# Tuning a minibinder against a bacterial DNA repair methyltransferase

The target is a methylated-DNA--protein-cysteine methyltransferase from Bacillota, a type of protein that repairs DNA by transferring an unwanted methyl group onto one of its own cysteines. The site centres on strands near its N-terminus and the neighbouring loops.

Target sequence: MQNLTRRIVLTQLGLVTLAYSQQGLYALDLPSKDPSHFRHVSQDDPPWVQLLAQQLQAYFRGEKVKFTCPIDFRDYPPFFRRVLQETQKIAYGAWRSYGWLAAAVQAPGAARAVGQAMARNRTPVVIPCHRVLRSDGTLGGFSGGLSWKERLLALEKAKGGD

Starting binder, 64 residues: MLTKEEKKNLVIKKIREIAKEEGASEEIFQKAKYIIEYLFEDGVEDVELIIEGLKGYIKMRKAN

This is the structural model for those sequences.
Amino acid sequence: MQNLTRRIVLTQLGLVTLAYSQQGLYALDLPSKDPSHFRHVSQDDPPWVQLLAQQLQAYFRGEKVKFTCPIDFRDYPPFFRRVLQETQKIAYGAWRSYGWLAAAVQAPGAARAVGQAMARNRTPVVIPCHRVLRSDGTLGGFSGGLSWKERLLALEKAKGGD
Amino acid sequence: MLTKEEKKNLVIKKIREIAKEEGASEEIFQKAKYIIEYLFEDGVEDVELIIEGLKGYIKMRKAN
């Protein structure tokens, strides 16, 4: 079992929980019931973790953010890893369908398997699975719950206003 | 300019007011206060950010 370090990041919408290893970000939990057992990211954490905390705080303030942290992809099936890496490319405020992603990873017709990868994304927000929708623009699944998928999409649409 | 202790006390007072306004239990407030204590221990002293983030925490917890 890999050694994971767990931390919280205080954001305007609540406390985000991180788990990271030497390889990168392993997991991210959107604000939940009680993360009080973990300490906040501090200057004792690696610089990339400190930067990630700042990026998360900016993101939840409604700023357009491109996350730069390494991702620990251990324990993902190879297909899921390819799908998640392609999902990382979906720009802030944009979206793609499950079918589009399937084609992008050279597996046209595998939209259901793409949905399984989205549901098992350990690092929502940083890997923006909330930006993956059904082709008619309706929601699908989301590892952080559909309420959070709606909130993240609304947050990004509000930034687009001039 | 407020000291660290003064900032912490201001945050605790404001969070108690918010918890009352939201109808949150004493248990929820005490957990929020515990979080405030260690945020200041960990060098997180941005009063506005703490108030907004813990308001979200309180609302999430009472919605159960």
């Amino acid at each position: 079992m890999q050694n994971l370090t767990r931390r919280i990041v205080l954001t305007q919408l609540g406390l985000v929980t991180l788990a990271y290893s030497q390889q990168g970000l392993y997991a991210l939990d959107l604000p939940s019931k009680d993360p009080s057992h973990f300490r906040h990211v501090s200057q004792d954490d690696p610089p990339w973790v400190q930067l990630l905390a700042q990026q998360l705080q900016a993101y939840f303030r409604g700023e357009k953010v491109k996350f730069t942290c390494p991702i620990d992809f251990r324990d993902y099936p190879p297909f899921f890893r390819r799908v998640l890496q392609e999902t990382q490319k979906i720009a802030y405020g944009a979206w793609r369908s499950y079918g589009w992603l399937a084609a992008a990873v050279q597996a046209p017709g595998a939209a259901r398997a793409v949905g399984q990868a989205m549901a098992r994304n350990r690092t929502p927000v940083v890997i923006p699975c909330h930006r993956v929708l059904r082709s008619d623009g309706t929601l699908g699944g989301f590892s952080g719950g559909l309420s959070w998928k709606e909130r993240l999409l609304a947050l990004e649409k509000a930034k687009g206003g001039d | 300019m407020l000291t660290k202790e003064e900032k912490k006390n201001l945050v605790i007072k404001k969070i108690r007011e918010i918890a009352k306004e939201e109808g949150a239990s004493e248990e929820i407030f005490q957990k929020a206060k515990y979080i405030i204590e260690y945020l200041f221990e960990d060098g997180v002293e941005d009063v506005e950010l703490i108030i907004e983030g813990l308001k979200g925490y309180i609302k999430m917890r009472k919605a159960n």

The binder docks through its second and third helices. Helix 2 lies against the target loop from D34 to H40, while helix 3 meets target L10 to Q12 and P31 to P35. Below, residues belong to the binder unless labelled as the target's.

Every structure here is predicted, and every effect comes from comparing computed interfaces, with nothing measured.

## 1. L49D

L49, on helix 3, rests against target L10, T11 and Q12. The model suggests that L49D leaves affinity far lower than before, so the starting design remains the current lead. The variant has no reliable docking position, probably because aspartate removes hydrophobic contact and puts a charge where it is costly to bury.

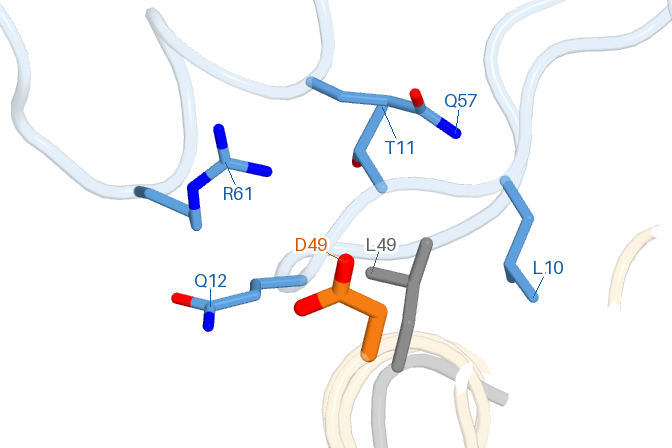
L49D beside target L10, T11, Q12, Q57 and R61, with the old side chain gray, the new one orange and target residues blue. These views use one predicted model apiece and draw its polar contacts as dashes; the text counts only contacts that most of the models share.

## 2. E48K and G53S

Both sit on helix 3: E48 has no consistent target contact, and G53 only grazes target L10, T11, Q12 and G14. The pair is predicted to enhance affinity and becomes the current lead.

S53 fits against target L10 and hydrogen-bonds to the backbone of target T11 and G14, while K48 stays out of contact. L39 gains target L10 and L54 gains target L15, though I50 loosens and D42 loses a backbone hydrogen bond. A small hydroxyl plausibly suits this exposed backbone, but neither substitution is tested alone.

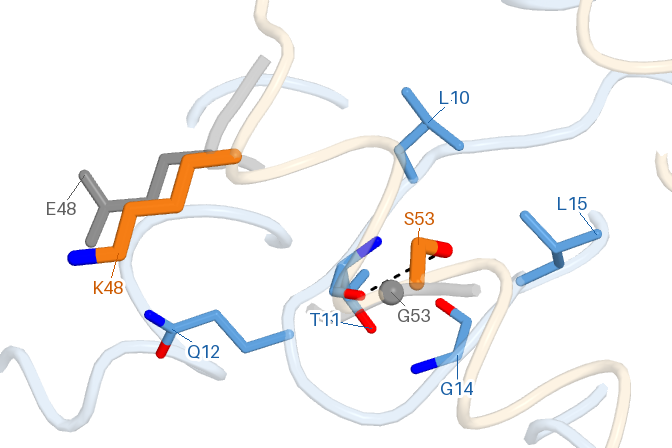
G53S and E48K, with target L10, T11, Q12, G14 and L15.

## 3. Y38K and I50A

Y38 on helix 2 leans on target R39, and I50 on helix 3 brushes target L10. The predicted call on this pair is worse, and it is dropped. K38 finds no lasting partner, A50 remains marginal, and E41 loses its salt bridge to target R39. Lysine beside an arginine may be unfavorable, but trimming I50 could also cost packing.

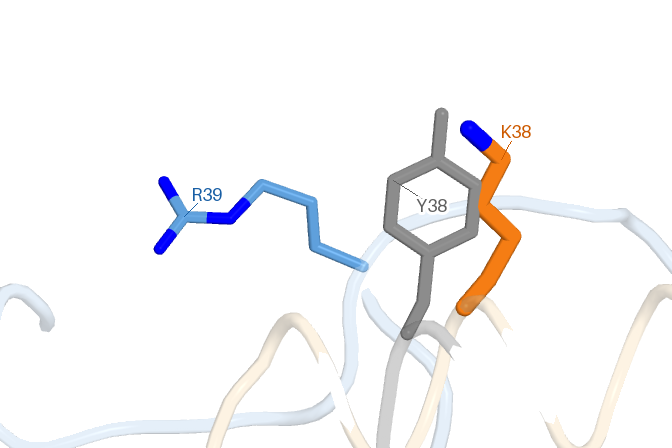
Y38K beside target R39.

## 4. E52Q

E52 on helix 3 makes only glancing contact with target Q12. With E52Q, modelled target engagement is comparable to the current lead, which stays unchanged. Q52 sits more closely against target Q12, but apparently neither that contact nor the lost charge matters much.

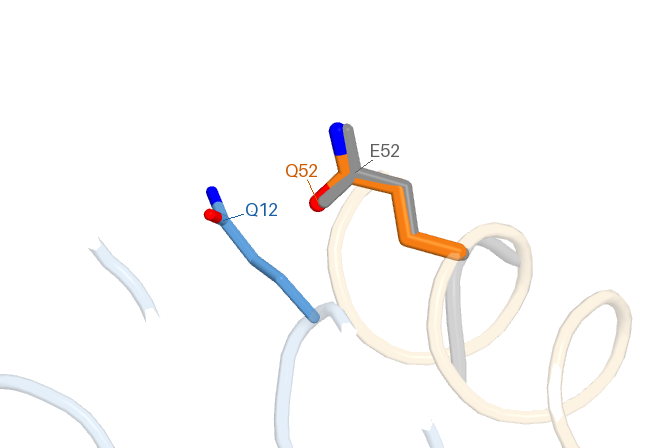
E52Q beside target Q12.

## 5. I35L and E41K

On helix 2, I35 contacts target L15 and S36, and E41 forms a salt bridge with target R39. The model puts affinity far lower after these substitutions, so neither is kept. L35 only skims target L15 and P35, K41 loses the bridge, and Y57 comes off target L15. Altered branching and charge reversal could both contribute.

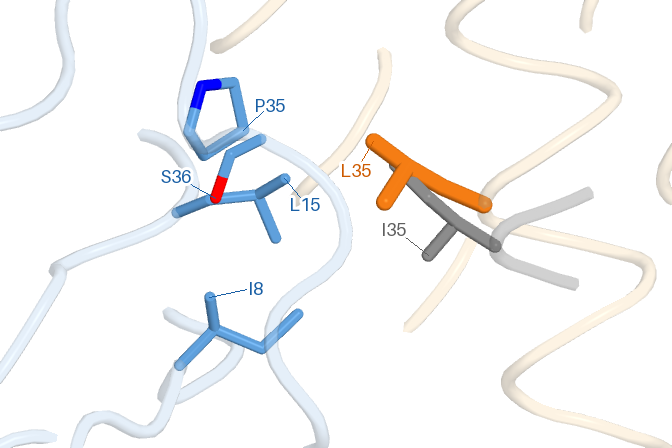
I35L among target I8, L15, P35 and S36.

## 6. Y38F and I50Q

Y38 lies against target R39, with I50 just reaching target L10. In the modelled complex, this pair is a strongly affinity-reducing change and is discarded. The binder cannot be placed with confidence. The cause might be the missing tyrosine hydroxyl, a polar glutamine near a hydrophobic patch, or both.

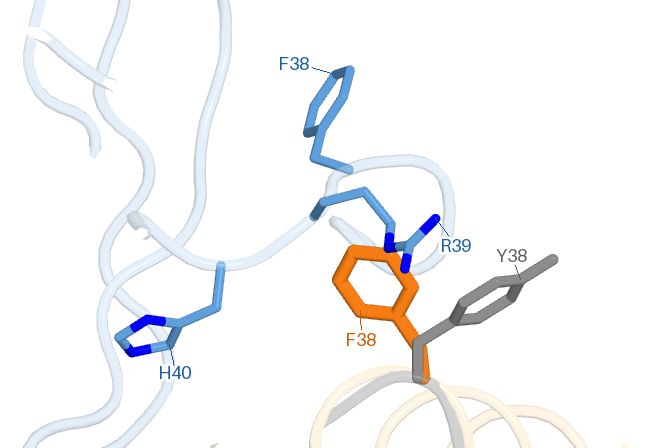
Y38F laid onto the earlier design's pose, with target F38, R39 and H40.

## 7. K31E and Y38K

K31 on helix 2 forms a salt bridge with target D34, and Y38 contacts target R39. The computed verdict is far worse, so the current lead stands. E31 merely brushes target K33, K38 has no stable contact, and L54 and Y57 leave target L15. Each substitution places a charge near a like charge on the target, so repulsion is plausible at either position.

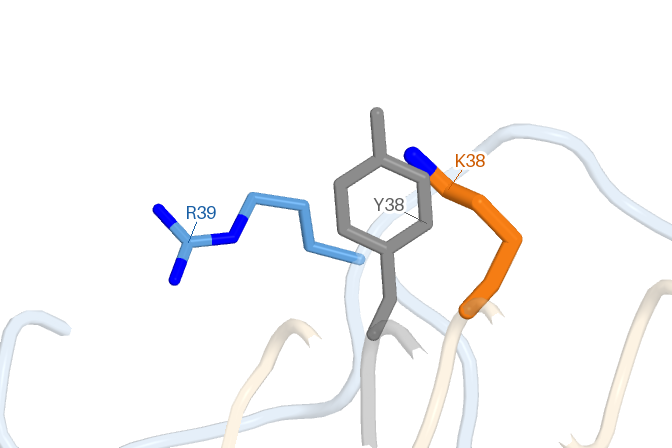
Y38K shown with target R39.

## 8. K13E and E52A

K13 on helix 1 has no regular target contact, and E52 grazes target Q12. Predicted engagement improves with this pair, and both enter the current lead.

A52 nestles against target Q12, E13 remains out of contact, and the E41 salt bridge disappears. These contacts do not readily explain the gain. Alanine's preference for helices or a longer-range charge effect might contribute.

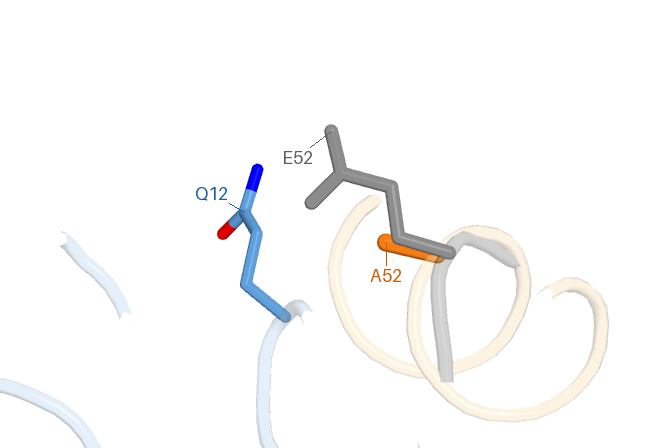
E52A beside target Q12.

## 9. L49P and S53R

L49 covers target L10 and T11, while S53 touches target L10 and bonds to the nearby backbone. The model suggests that the pair leaves affinity far lower, and it is not retained. No dependable binding arrangement emerges. Proline probably disrupts helix 3, and arginine may be too large for the space serine occupies.

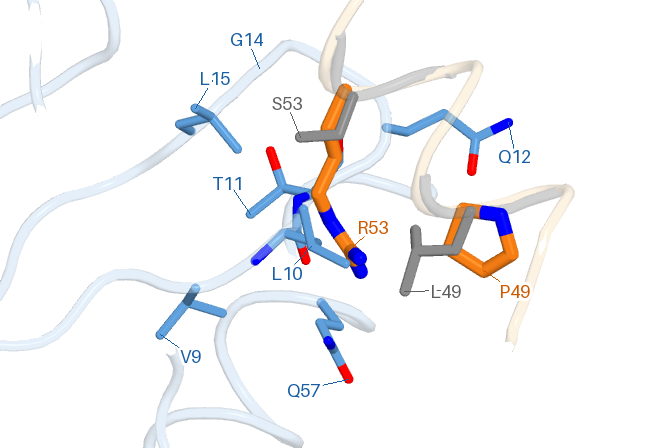
S53R and L49P laid onto the earlier design's pose, with target V9 to Q12, G14, L15 and Q57.

## 10. M60Y

M60, near the end of helix 3, lies against target P31 and S32. M60Y is predicted to be an affinity-enhancing change and joins the current lead.

Y60 keeps both contacts, reaches target W148 and hydrogen-bonds to target R151. Elsewhere, I50 regains target L10, and S53 and R61 gain backbone hydrogen bonds to target L15 and S32, respectively. Tyrosine likely suits this spot because its ring extends the packing while its hydroxyl reaches a polar partner.

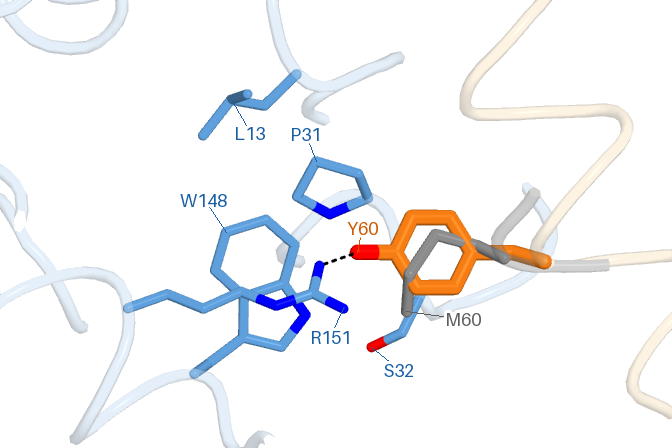
M60Y among target L13, P31, S32, W148 and R151.

## 11. S53Y and L54M

S53 now bonds to the backbone of target T11, G14 and L15, while its neighbour L54 lightly touches target L15. The predicted call is far worse, and neither substitution is kept. Y53 contacts target L10, G14 and L15 without the hydrogen bonds, M54 falls out of contact, and the binder shifts. The bulky ring may force that shift, though methionine's share is unknown.

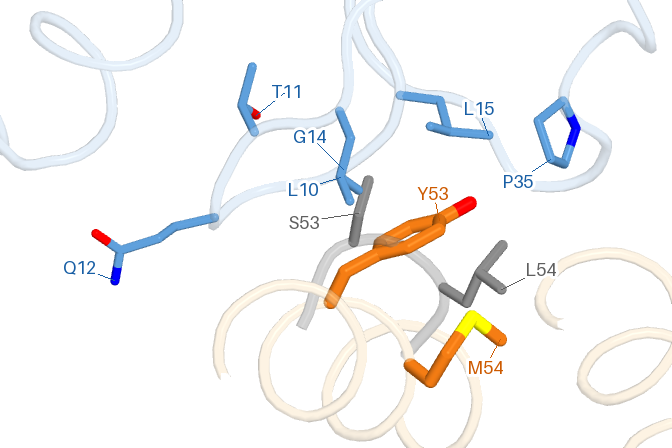
S53Y and L54M, with target L10 to Q12, G14, L15 and P35.

## 12. D42E and I50W

D42 on helix 2 forms a salt bridge with target R39, and I50 sits against target L10. Computed engagement falls sharply relative to the current lead, which is retained. The binder's placement becomes uncertain. Both side chains grow, so tryptophan could crowd the interface and glutamate could misalign the bridge.

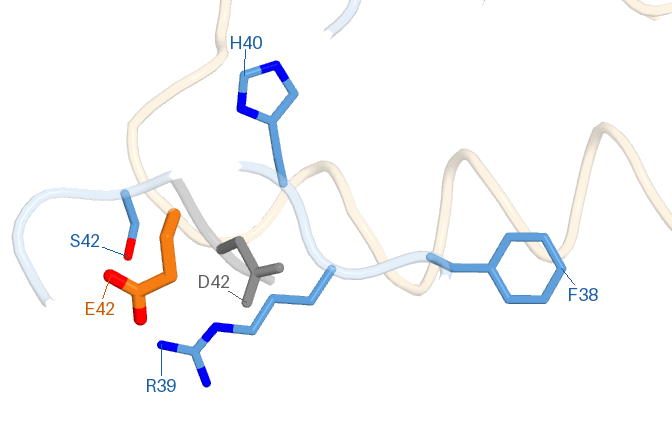
D42E with target F38, R39, H40 and S42.

## 13. Y60I

Y60 spans target P31, S32, W148 and R151. The model suggests that Y60I lowers affinity, so tyrosine stays. I60 holds target P31 and S32 but loses the other two partners. With methionine also falling short, this supports the idea that tyrosine's advantage lies in reaching target W148 and R151.

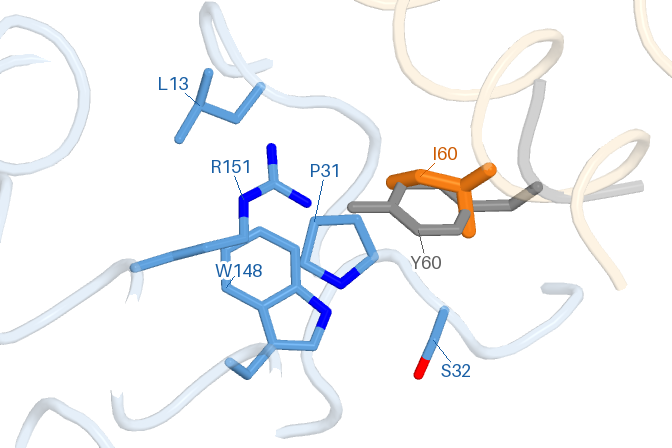
Y60I among target L13, P31, S32, W148 and R151.

## 14. I50M

I50 contacts target L10. In the predicted complex, I50M is an affinity-reducing change and is set aside. M50 still meets target L10, but L39 loses that contact and S53 loses its bonds to target G14 and L15. The stiffer, branched isoleucine may help seat its neighbours.

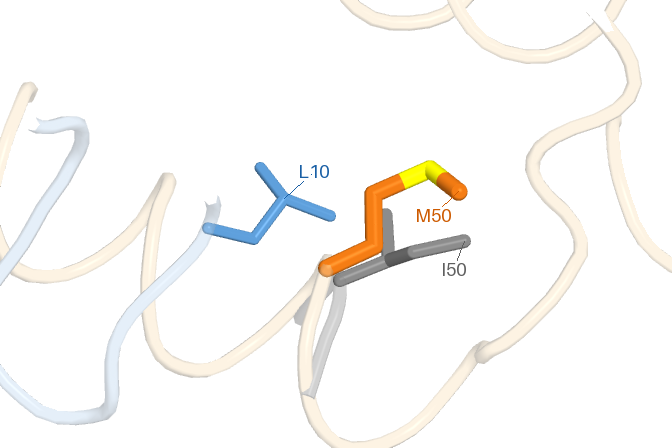
I50M beside target L10.

## 15. Y57I and R61N

On helix 3, Y57 lies against target L15 and P35, while R61 touches target D34 and bonds to the backbone of target S32. The modelled verdict is far worse, and both are dropped.

I57 keeps the same partners, N61 bonds to the backbone of target K33, and Y60 loses target P31 and W148. Shortening either side chain may reposition this end of the helix.

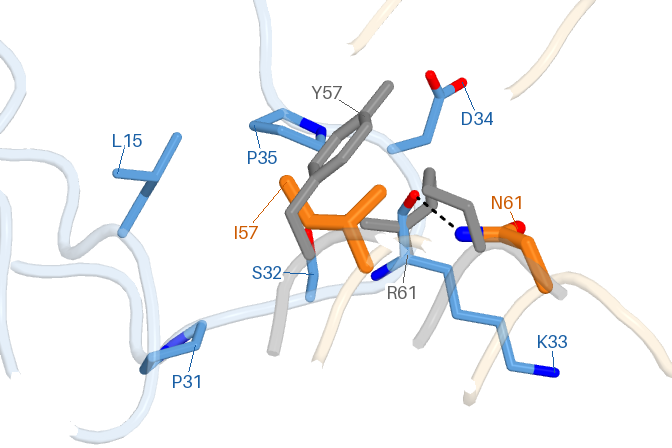
Y57I and R61N, with target L15 and P31 to P35.

## 16. L49I and G56F

L49 rests on target L10 and T11, and G56, further along helix 3, skims target L13 and G14. Predicted engagement is greatly reduced, leaving the current lead in place.

I49 adds target Q12, and F56 contacts target L13, G14, W148 and R151. However, Y60 loses target P31 and its bond to target R151, and I50 loses target L10. Phenylalanine may compete with Y60 for space, or isoleucine may alter the fit. New contacts can come at the expense of existing ones.

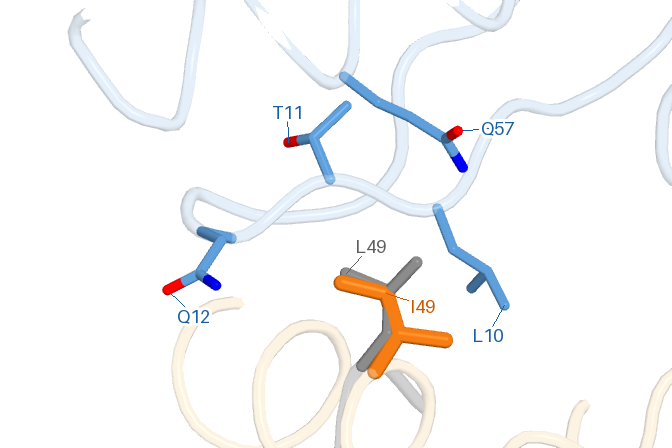
L49I with target L10, T11, Q12 and Q57.

## 17. L39H

L39 on helix 2 touches target L10 and H40. The model suggests that L39H leaves affinity far lower, so leucine is kept. There is no trustworthy docked structure to inspect. A flat, polar histidine is probably a poor replacement for leucine in this hydrophobic contact.

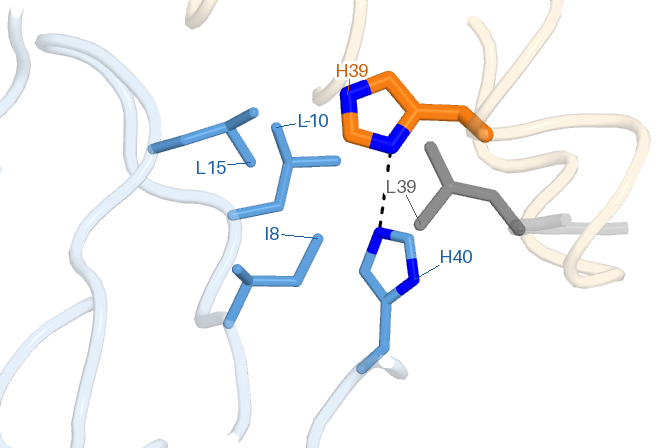
L39H among target I8, L10, L15 and H40.

## 18. L49Y and S53M

L49 meets target L10 and T11, and S53 bonds to the backbone of target T11, G14 and L15. The pair is predicted to reduce affinity greatly and is not adopted. The model settles on no convincing complex. Either larger side chain could obstruct close approach, and methionine cannot replace serine's hydroxyl.

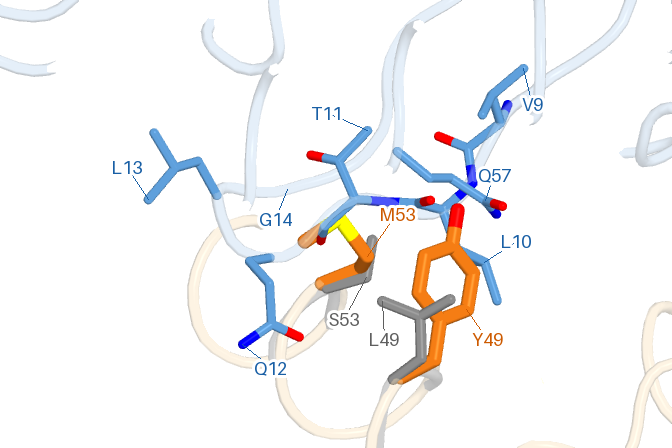
S53M and L49Y laid onto the earlier design's pose, with target V9 to G14 and Q57.

## The final design and what the target wants

The best design comes from trial 10 and carries K13E, E48K, E52A, G53S and M60Y. It is predicted to bind far better than the start, with a confidently modelled interface.

Final sequence: MLTKEEKKNLVIEKIREIAKEEGASEEIFQKAKYIIEYLFEDGVEDVKLIIASLKGYIKYRKAN

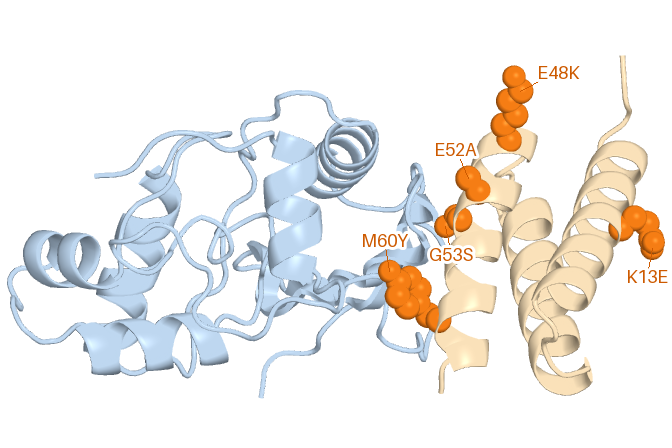
The final complex, with the target pale blue, the binder pale orange and side chains that differ from the start as orange spheres.

The predictions favor aliphatic side chains around target L10: leucine at 39 and 49, and isoleucine at 50. Single substitutions support each choice. They also support tyrosine at 60, which connects target P31 and S32 with target W148 and R151.

The evidence elsewhere comes mostly from paired substitutions and is less certain. It favors a small hydrogen-bonding serine at 53 against the target backbone, alanine at 52, glycine at 56, and keeping Y57 and R61. On helix 2, it favors K31 and D42 opposite the complementary charges of target D34 and R39, along with I35 and Y38, which join Y34 against target F38 in the final model.

The predictions argue against polar or charged residues in the hydrophobic patch, proline within helix 3, like charges facing the target loop, and extra bulk at 49, 50, 53 or 56.